Engineer: The target is a blue (type 1) copper domain-containing protein from unclassified Candidatus Rokubacteria, possibly just one domain of it: MRLRGVAIGWAIAVAAATAADAATGVNVQLFQFRPGAIAVKSGERVTWTNQDDIEHTVTAGVPAEPDGRFDFTLDGKGTTASTAFPTPGTYTYFCRRHQHMRGEVKVN

The starting minibinder has 92 residues: KREEALKLLKKYLLKMHEAENEDEFYEIAGNLMIKILKKFPKKFKEKVDKKLFEIVMEYKEKVESLKNKEFVEEKVNENVKNLDEFLKKLLQ

This is the structural model for those sequences.
Amino acid sequence: MRLRGVAIGWAIAVAAATAADAATGVNVQLFQFRPGAIAVKSGERVTWTNQDDIEHTVTAGVPAEPDGRFDFTLDGKGTTASTAFPTPGTYTYFCRRHQHMRGEVKVN
Amino acid sequence: KREEALKLLKKYLLKMHEAENEDEFYEIAGNLMIKILKKFPKKFKEKVDKKLFEIVMEYKEKVESLKNKEFVEEKVNENVKNLDEFLKKLLQ
Repeated sequence: MRLRGVAIGWAIAVAAATAADAATGVNVQLFQFRPGAIAVKSGERVTWTNQDDIEHTVTAGVPAEPDGRFDFTLDGKGTTASTAFPTPGTYTYFCRRHQHMRGEVKVN
Repeated sequence: KREEALKLLKKYLLKMHEAENEDEFYEIAGNLMIKILKKFPKKFKEKVDKKLFEIVMEYKEKVESLKNKEFVEEKVNENVKNLDEFLKKLLQ
């Protein structure tokens, strides 16, 4: 009696879980941060993408008191910046050039 | 392109006066700034951006302090003249 074993070789191509860093995105468009407030878990990354054909910044703090935590320059349309937020807290930011532009990251 | 920018500024400042809240005001202002900036080459965009932003923010302060609509057209025309003078110098 012959046993036909179908040996299915499972070389499991490990899908690296690194794609799970689906970056929480903020669009910088029409001189606004969109969305203006987001929530992420500790250690997650936020990515800003400039959709305006002008320079914007993503500067931590408030216009009167930048806190020095980060200050990214988005020099024209299609430019991006990204950072991780390892520590829980509420992080406000603004654009140095257009100070009505305000945003917030709440890290849980 | 200067003349087109002045027409856009006048139109959008009048629209901004009709805004019901700050979110609507800034949405109209953002659309204005993008439309005007498209008319200028990259080497001028930074200076035009700075000037437009100053105009929009000063206009916001004046409109909020002025509830009387009879002065709105005067303020709009002052800002159009201000931009015109700036652009004439910029584009020499």

Where do they meet?

Analyst: The binder's second helix lies against target loop residues L30, F31, D52, I54 and H100. Its third reaches target D53, I54, R97, H98 and H100. All structures and changes in binding here are computed, not measured.

Engineer: Binder I34 rests on target L30, F31 and D52, while binder N31 grazes target L30 and K1 has no steady contact. Does K1M/N31E/I34V weaken binding?

Analyst: No, predicted binding is stronger, making this the current lead. V34 keeps target L30 and F31 but loses D52, and binder L37 moves from target I54 to F31. The smaller valine may let the helix settle, though no swap is isolated.

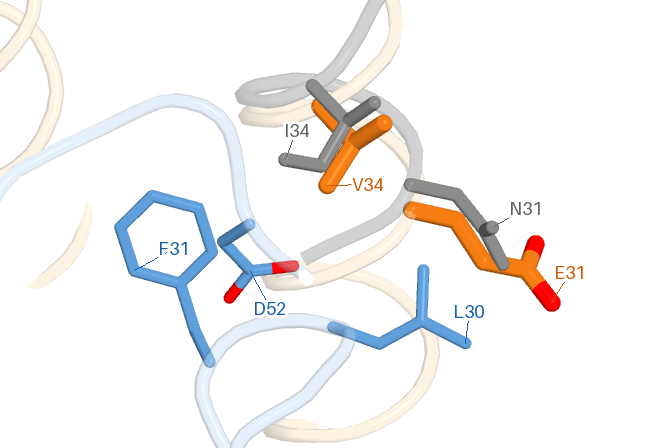
I34V and N31E beside target L30, F31 and D52, with old side chains gray, new ones orange and target residues blue. The close-ups each come from a single predicted structure, whose polar contacts are dashed; some don't hold up in repeat predictions, and the text doesn't count them.

Engineer: Binder D49 touches target I54, salt-bridges R97 and hydrogen-bonds H98. Binder F53 lies against target H98 and H100, and S65 has no partner. What's the effect of D49E/F53N/S65D?

Analyst: Strongly negative, as predicted. E49 keeps aspartate's contacts and adds target F31, while N53 only skims the site. Lost ring packing or the longer acid could be responsible.

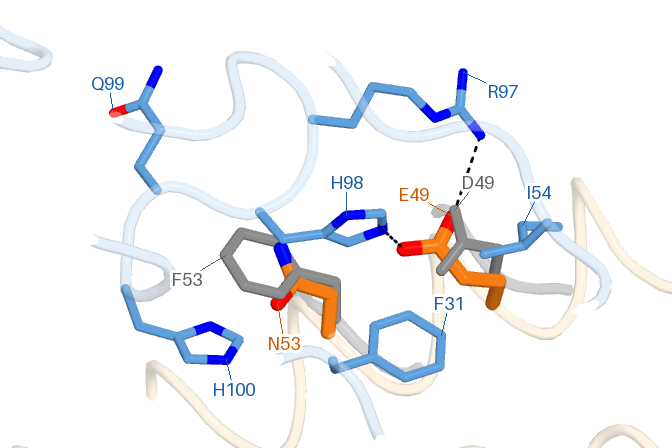
D49E and F53N with target F31, R97, H98 and H100.

Engineer: If D49N/F53S replaced those same partners of target R97 and the histidines, would the complex be more or less stable?

Analyst: Much less stable in the prediction, with no reliable placement. Losing both charge and ring probably leaves the third helix unanchored.

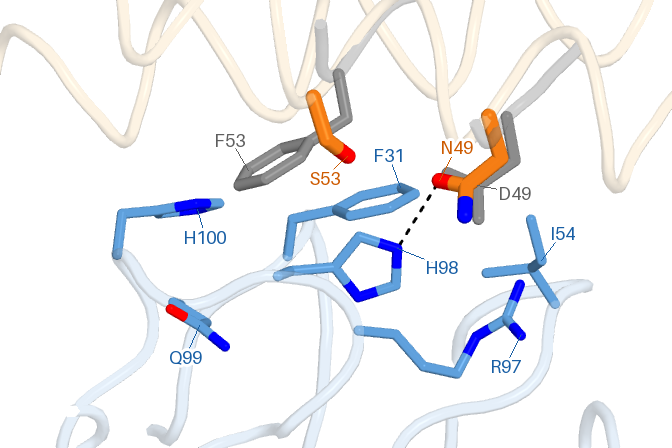
D49N and F53S near target R97, H98 and H100.

Engineer: Binder E31 brushes target L30, and binder F44 has no steady contact. Would E31K/F44D bind any differently from the current lead?

Analyst: Essentially no differently, as modelled, so neither swap is kept. Neither new residue holds a contact, suggesting these positions contribute little.

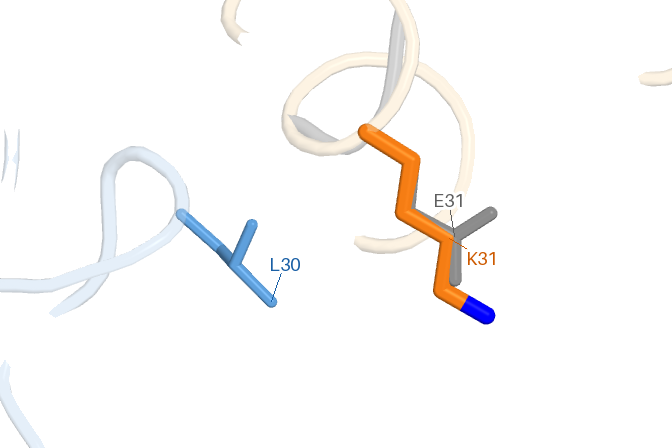
E31K beside target L30.

Engineer: Binder M33 and L37 both press against target F31. Does M33S/L37V weaken binding?

Analyst: Yes, predicted binding is far weaker. S33 hardly reaches target F31, and V37 meets target I54 instead. Binder V34 loses target L30, and binder K45 loses its salt bridge to target D53. Shorter side chains probably leave the target's ring poorly covered.

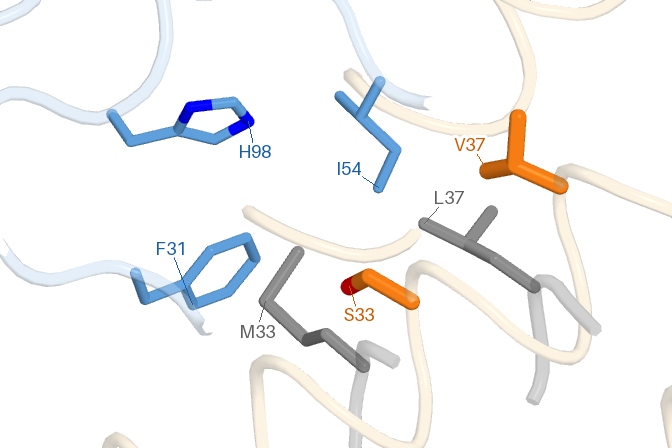
M33S and L37V with target F31, I54 and H98.

Engineer: Binder Y26 contacts target Q32 and H100, E31 grazes target L30, and K45 pairs with target D53. What does Y26K/E31Y/K45D do to binding?

Analyst: The computed effect is strongly negative. The binder shifts, with K26 on target Q32, Y31 on target L30 and D45 on target R97 and H98. Binder D49 loses its salt bridge, perhaps because the new acid competes for the arginine.

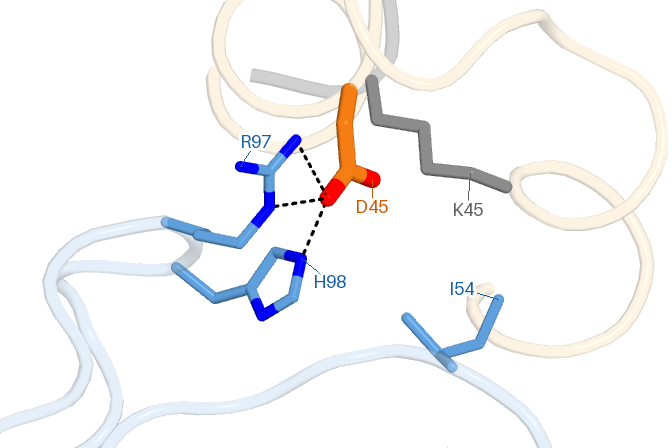
K45D near target I54, R97 and H98, with the old binder laid onto the new pose.

Engineer: With D49W/F53L replacing the acid at target R97 and the ring at target H98 and H100, is the complex more or less stable?

Analyst: It is expected to be far less stable, and no dependable arrangement emerges. Tryptophan cannot form the salt bridge and may crowd the site.

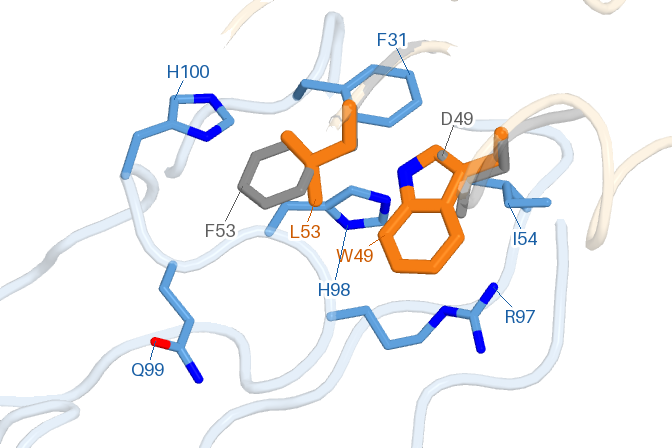
D49W and F53L laid onto the earlier pose, near target R97, H98 and H100.

Engineer: Binder E31, V34 and L37 line the target's L30 and F31 patch. Would E31L/V34F/L37F bind any differently?

Analyst: Yes, much more weakly, by prediction. L31 has no steady contact, F34 retains the patch, and F37 touches target F31, D53 and I54. These contacts don't explain the drop, though crowding is possible.

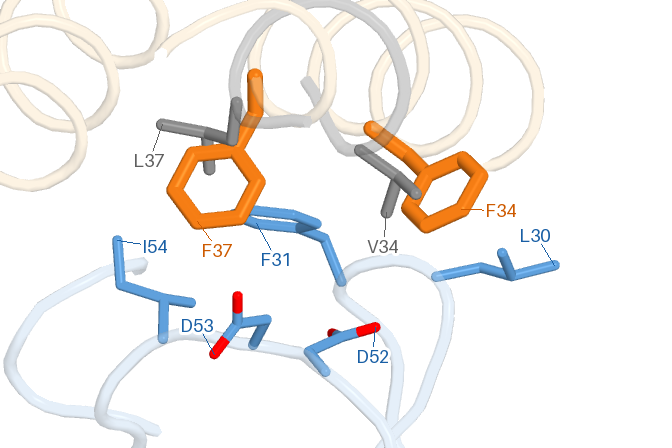
V34F and L37F with target L30, F31, D53 and I54.

Engineer: Binder E27 pairs with target R34, as D49 does with target R97. Does E27Q/D49I make a weaker binder?

Analyst: Yes, far weaker as computed, with its position uncertain. Removing both acids presumably costs the attraction to those arginines.

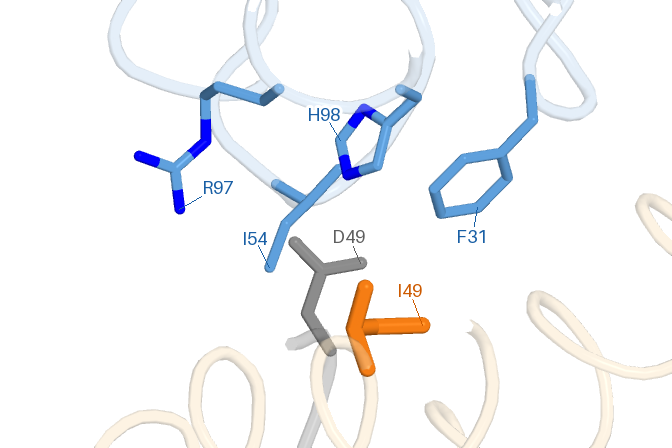
D49I beside target I54, R97 and H98.

Engineer: Binder K50 has no lasting contact, and F53 sits on target H98 and H100. What's the effect of K50M/F53Y?

Analyst: Positive in the prediction, and this variant becomes the current lead. Y53 keeps the ring packing and adds hydrogen bonds to target H100 and the backbone of Q99 and H100. Those may explain the gain, but M50, which brushes target R97, also removes a potentially repulsive charge.

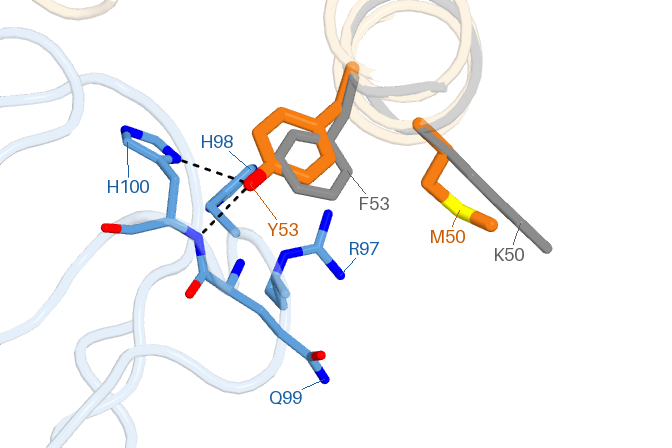
F53Y and K50M with target R97, H98, Q99 and H100.

Engineer: Binder L37 covers target F31, and E46 salt-bridges target R97. Would L37A/E46V make the complex more or less stable?

Analyst: Much less stable, as modelled, with no trustworthy docking. Lost hydrophobic cover and lost charge pairing could both contribute.

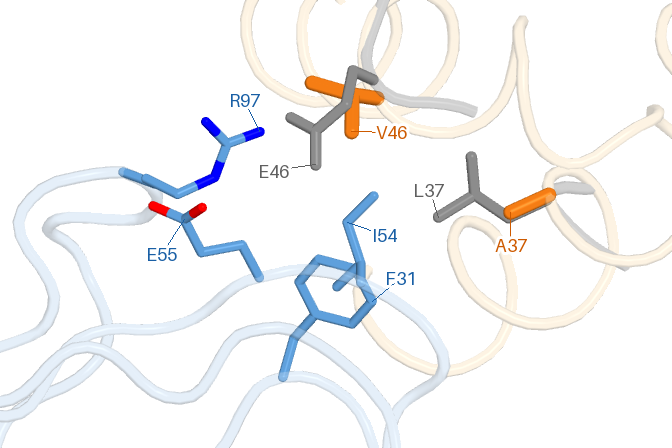
E46V and L37A laid onto the earlier pose, near target F31, I54 and R97.

Engineer: Binder V34 touches target L30 and F31, K45 pairs with target D53, and Y53 engages target H98 through H100. Would V34K/K45R/Y53Q change binding?

Analyst: Yes, predicted binding falls sharply. K34 loses target F31, R45 forms no salt bridge, and Q53 keeps target H98 and a hydrogen bond to H100 but loses the backbone bonds. The losses probably add up.

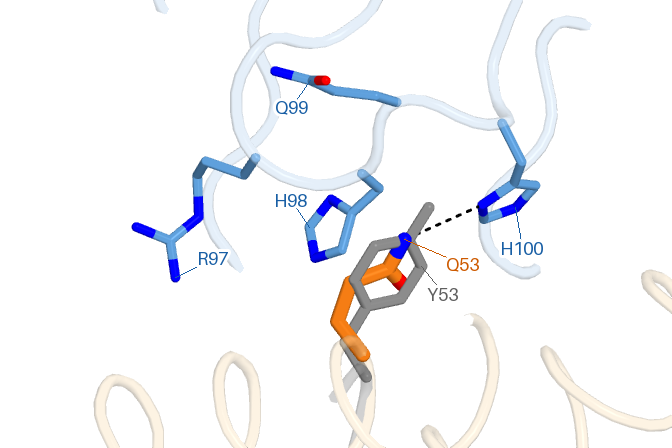
Y53Q beside target H98, Q99 and H100.

Engineer: Binder V34 and L37 share target F31. Does V34H/L37S weaken binding?

Analyst: Yes, greatly, in the prediction. The binder sits differently, with H34 hydrogen-bonding the backbone of target D53 and S37 lacking a partner. Polar replacements seem ill suited to this hydrophobic patch.

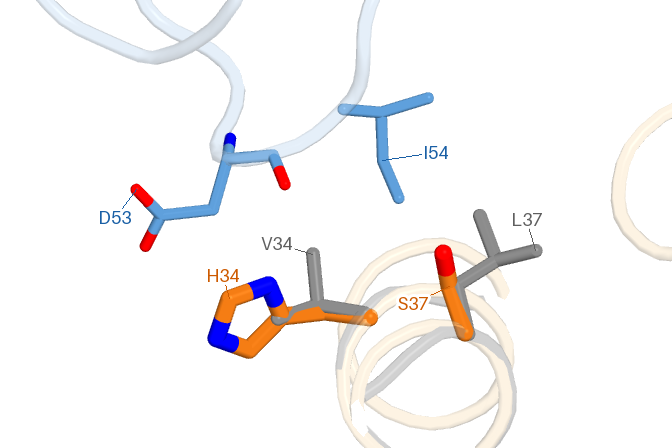
V34H and L37S near target D53 and I54, with the old binder laid onto the new pose.

Engineer: Binder Y26 and Y53 both touch target H100, while K45 pairs with target D53. What's the effect of Y26D/K45N/Y53F?

Analyst: Strongly negative as computed, without a reliable structure. A ring, a positive charge and a hydrogen-bonding hydroxyl go together, so their costs can't be separated.

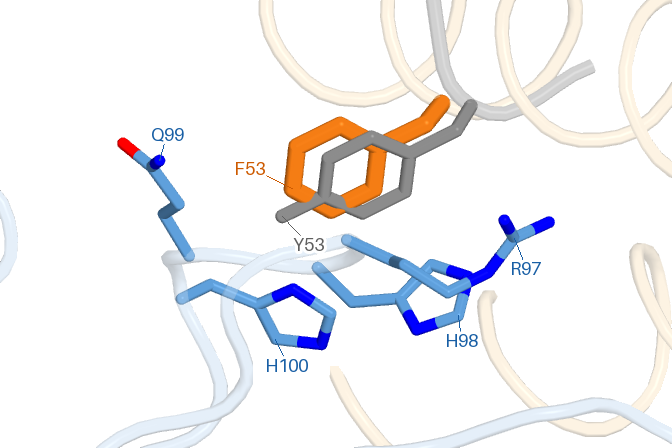
Y53F beside target H98, Q99 and H100.

Engineer: Binder D49 engages target I54, R97 and H98, whereas binder E61 and L91 have no steady contacts. Is the complex more or less stable with D49E/E61S/L91E?

Analyst: Far less stable, by prediction. E49 again keeps those partners and adds target F31, which binder L37 loses. The extra length may disturb packing, though the other swaps could affect the fold.

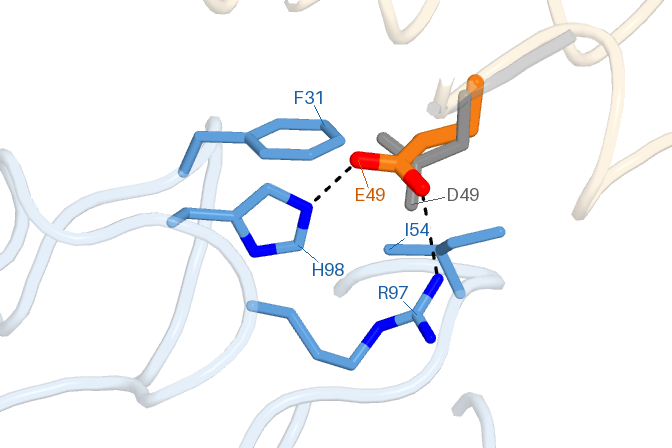
D49E with target F31, I54, R97 and H98.

Engineer: Binder E46 and D49 both pair with target R97, and E31 skims target L30. Would E31W/E46Y/D49A bind any differently?

Analyst: Yes, expected binding is much weaker, and the placement is unresolved. Target R97 loses both acidic partners, a likely cause.

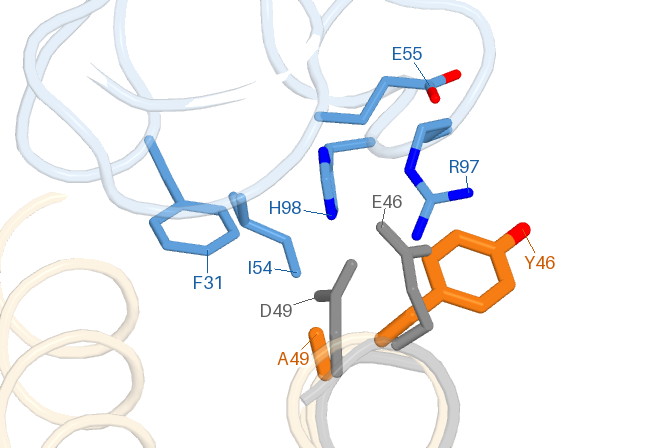
D49A and E46Y laid onto the earlier pose, near target I54, R97 and H98.

Engineer: Binder E27 lightly touches target Q32, G30 grazes target L30 and F31, and D49 holds target R97 and H98. Does E27I/G30E/D49G weaken binding?

Analyst: Yes, severely in the model, which settles on no clear complex. Glycine removes the acid and may loosen the helix, while E30 would put charge beside hydrophobic residues.

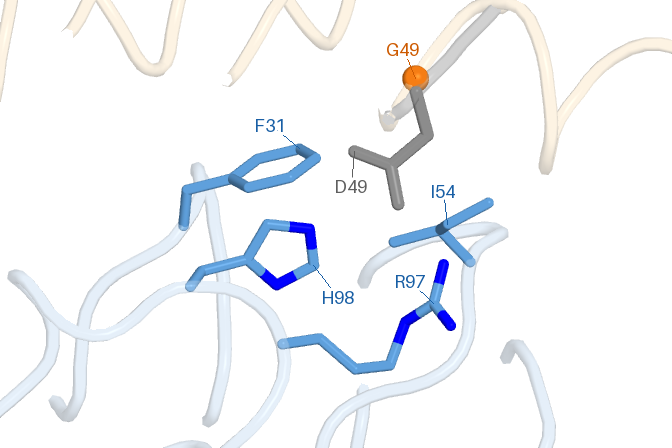
D49G beside target I54, R97 and H98.

Engineer: What's the effect of E31V/D49Y, changing the light contact with target L30 and the link to target R97 and H98?

Analyst: Strongly negative, by prediction, with no convincing placement. Tyrosine probably cannot stand in for a compact, charged carboxylate.

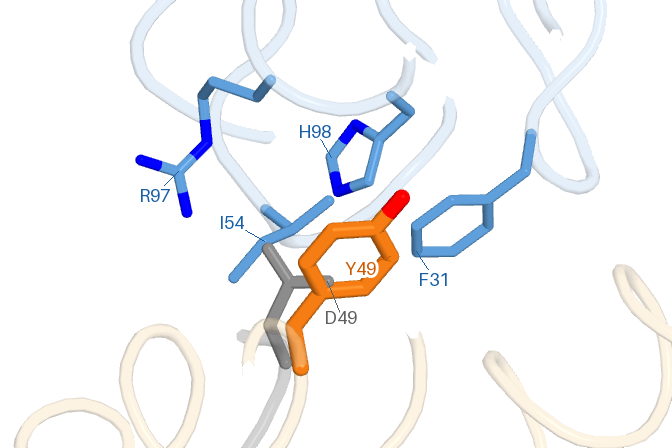
D49Y beside target I54, R97 and H98.

Engineer: Binder G30 just reaches target L30 and F31, Y53 engages target H98 through H100, and F71 has no steady contact. Would G30L/Y53F/F71E make the complex more or less stable?

Analyst: More stable, as modelled, so it becomes the current lead. Binder L30 nestles against target F31, D52 and I54. Binder F53 gives up the hydrogen bonds but touches target F31, H98 and H100. As the binder shifts, its D23 and Y26 reach target L30, and D23 salt-bridges target R34. Binder Y26 leaves target H100, and V34 leaves target L30 and F31. Leucine plausibly fills space that glycine left empty, though no swap can take sole credit.

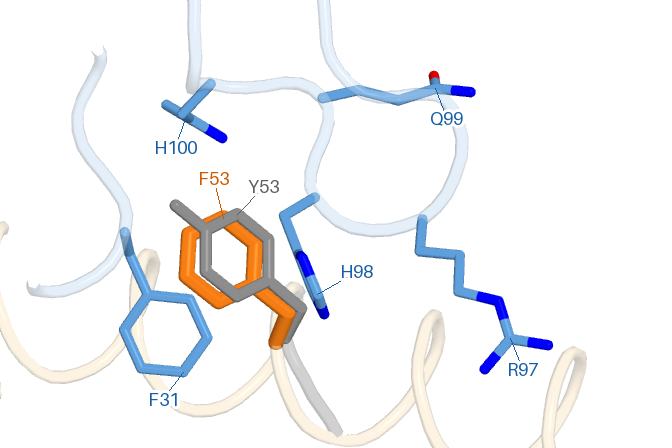
Y53F near target F31, H98 and H100, with the old binder laid onto the new pose.

Engineer: Which variant ranks highest overall?

Analyst: That one, with predicted binding far better than the start's. It carries K1M/G30L/N31E/I34V/K50M/F71E, with position 53 back at phenylalanine: MREEALKLLKKYLLKMHEAENEDEFYEIALELMVKILKKFPKKFKEKVDMKLFEIVMEYKEKVESLKNKEEVEEKVNENVKNLDEFLKKLLQ

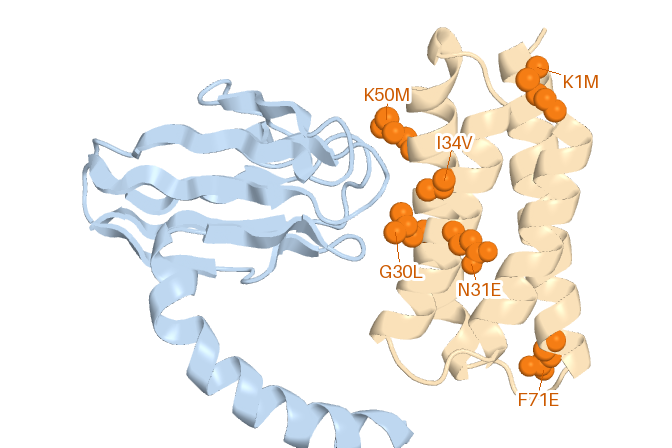
The final complex, with the target pale blue, the binder pale orange and side chains that differ from the start as orange spheres.

Engineer: What does this target want from a binder?

Analyst: The predictions favor hydrophobic cover over target L30, F31 and I54, supplied by binder Y26, L30, M33 and L37, with a small valine at binder position 34. They favor aspartate at binder 49 to engage target R97 and H98, and phenylalanine or tyrosine at binder 53 against target H98 and H100. In the final model, binder D23 and E46 pair with target R34 and R96 respectively, while binder M50 and M57 lie against target R97 and H100.

They argue against replacing binder D49, even with glutamate, or losing the ring at 53. Shrinking binder 33 and 37, or making 34 and 37 polar or bulky, also fares poorly, as does every variant that replaces binder K45 or E46. Because the swaps come in groups, each of these preferences is an inference.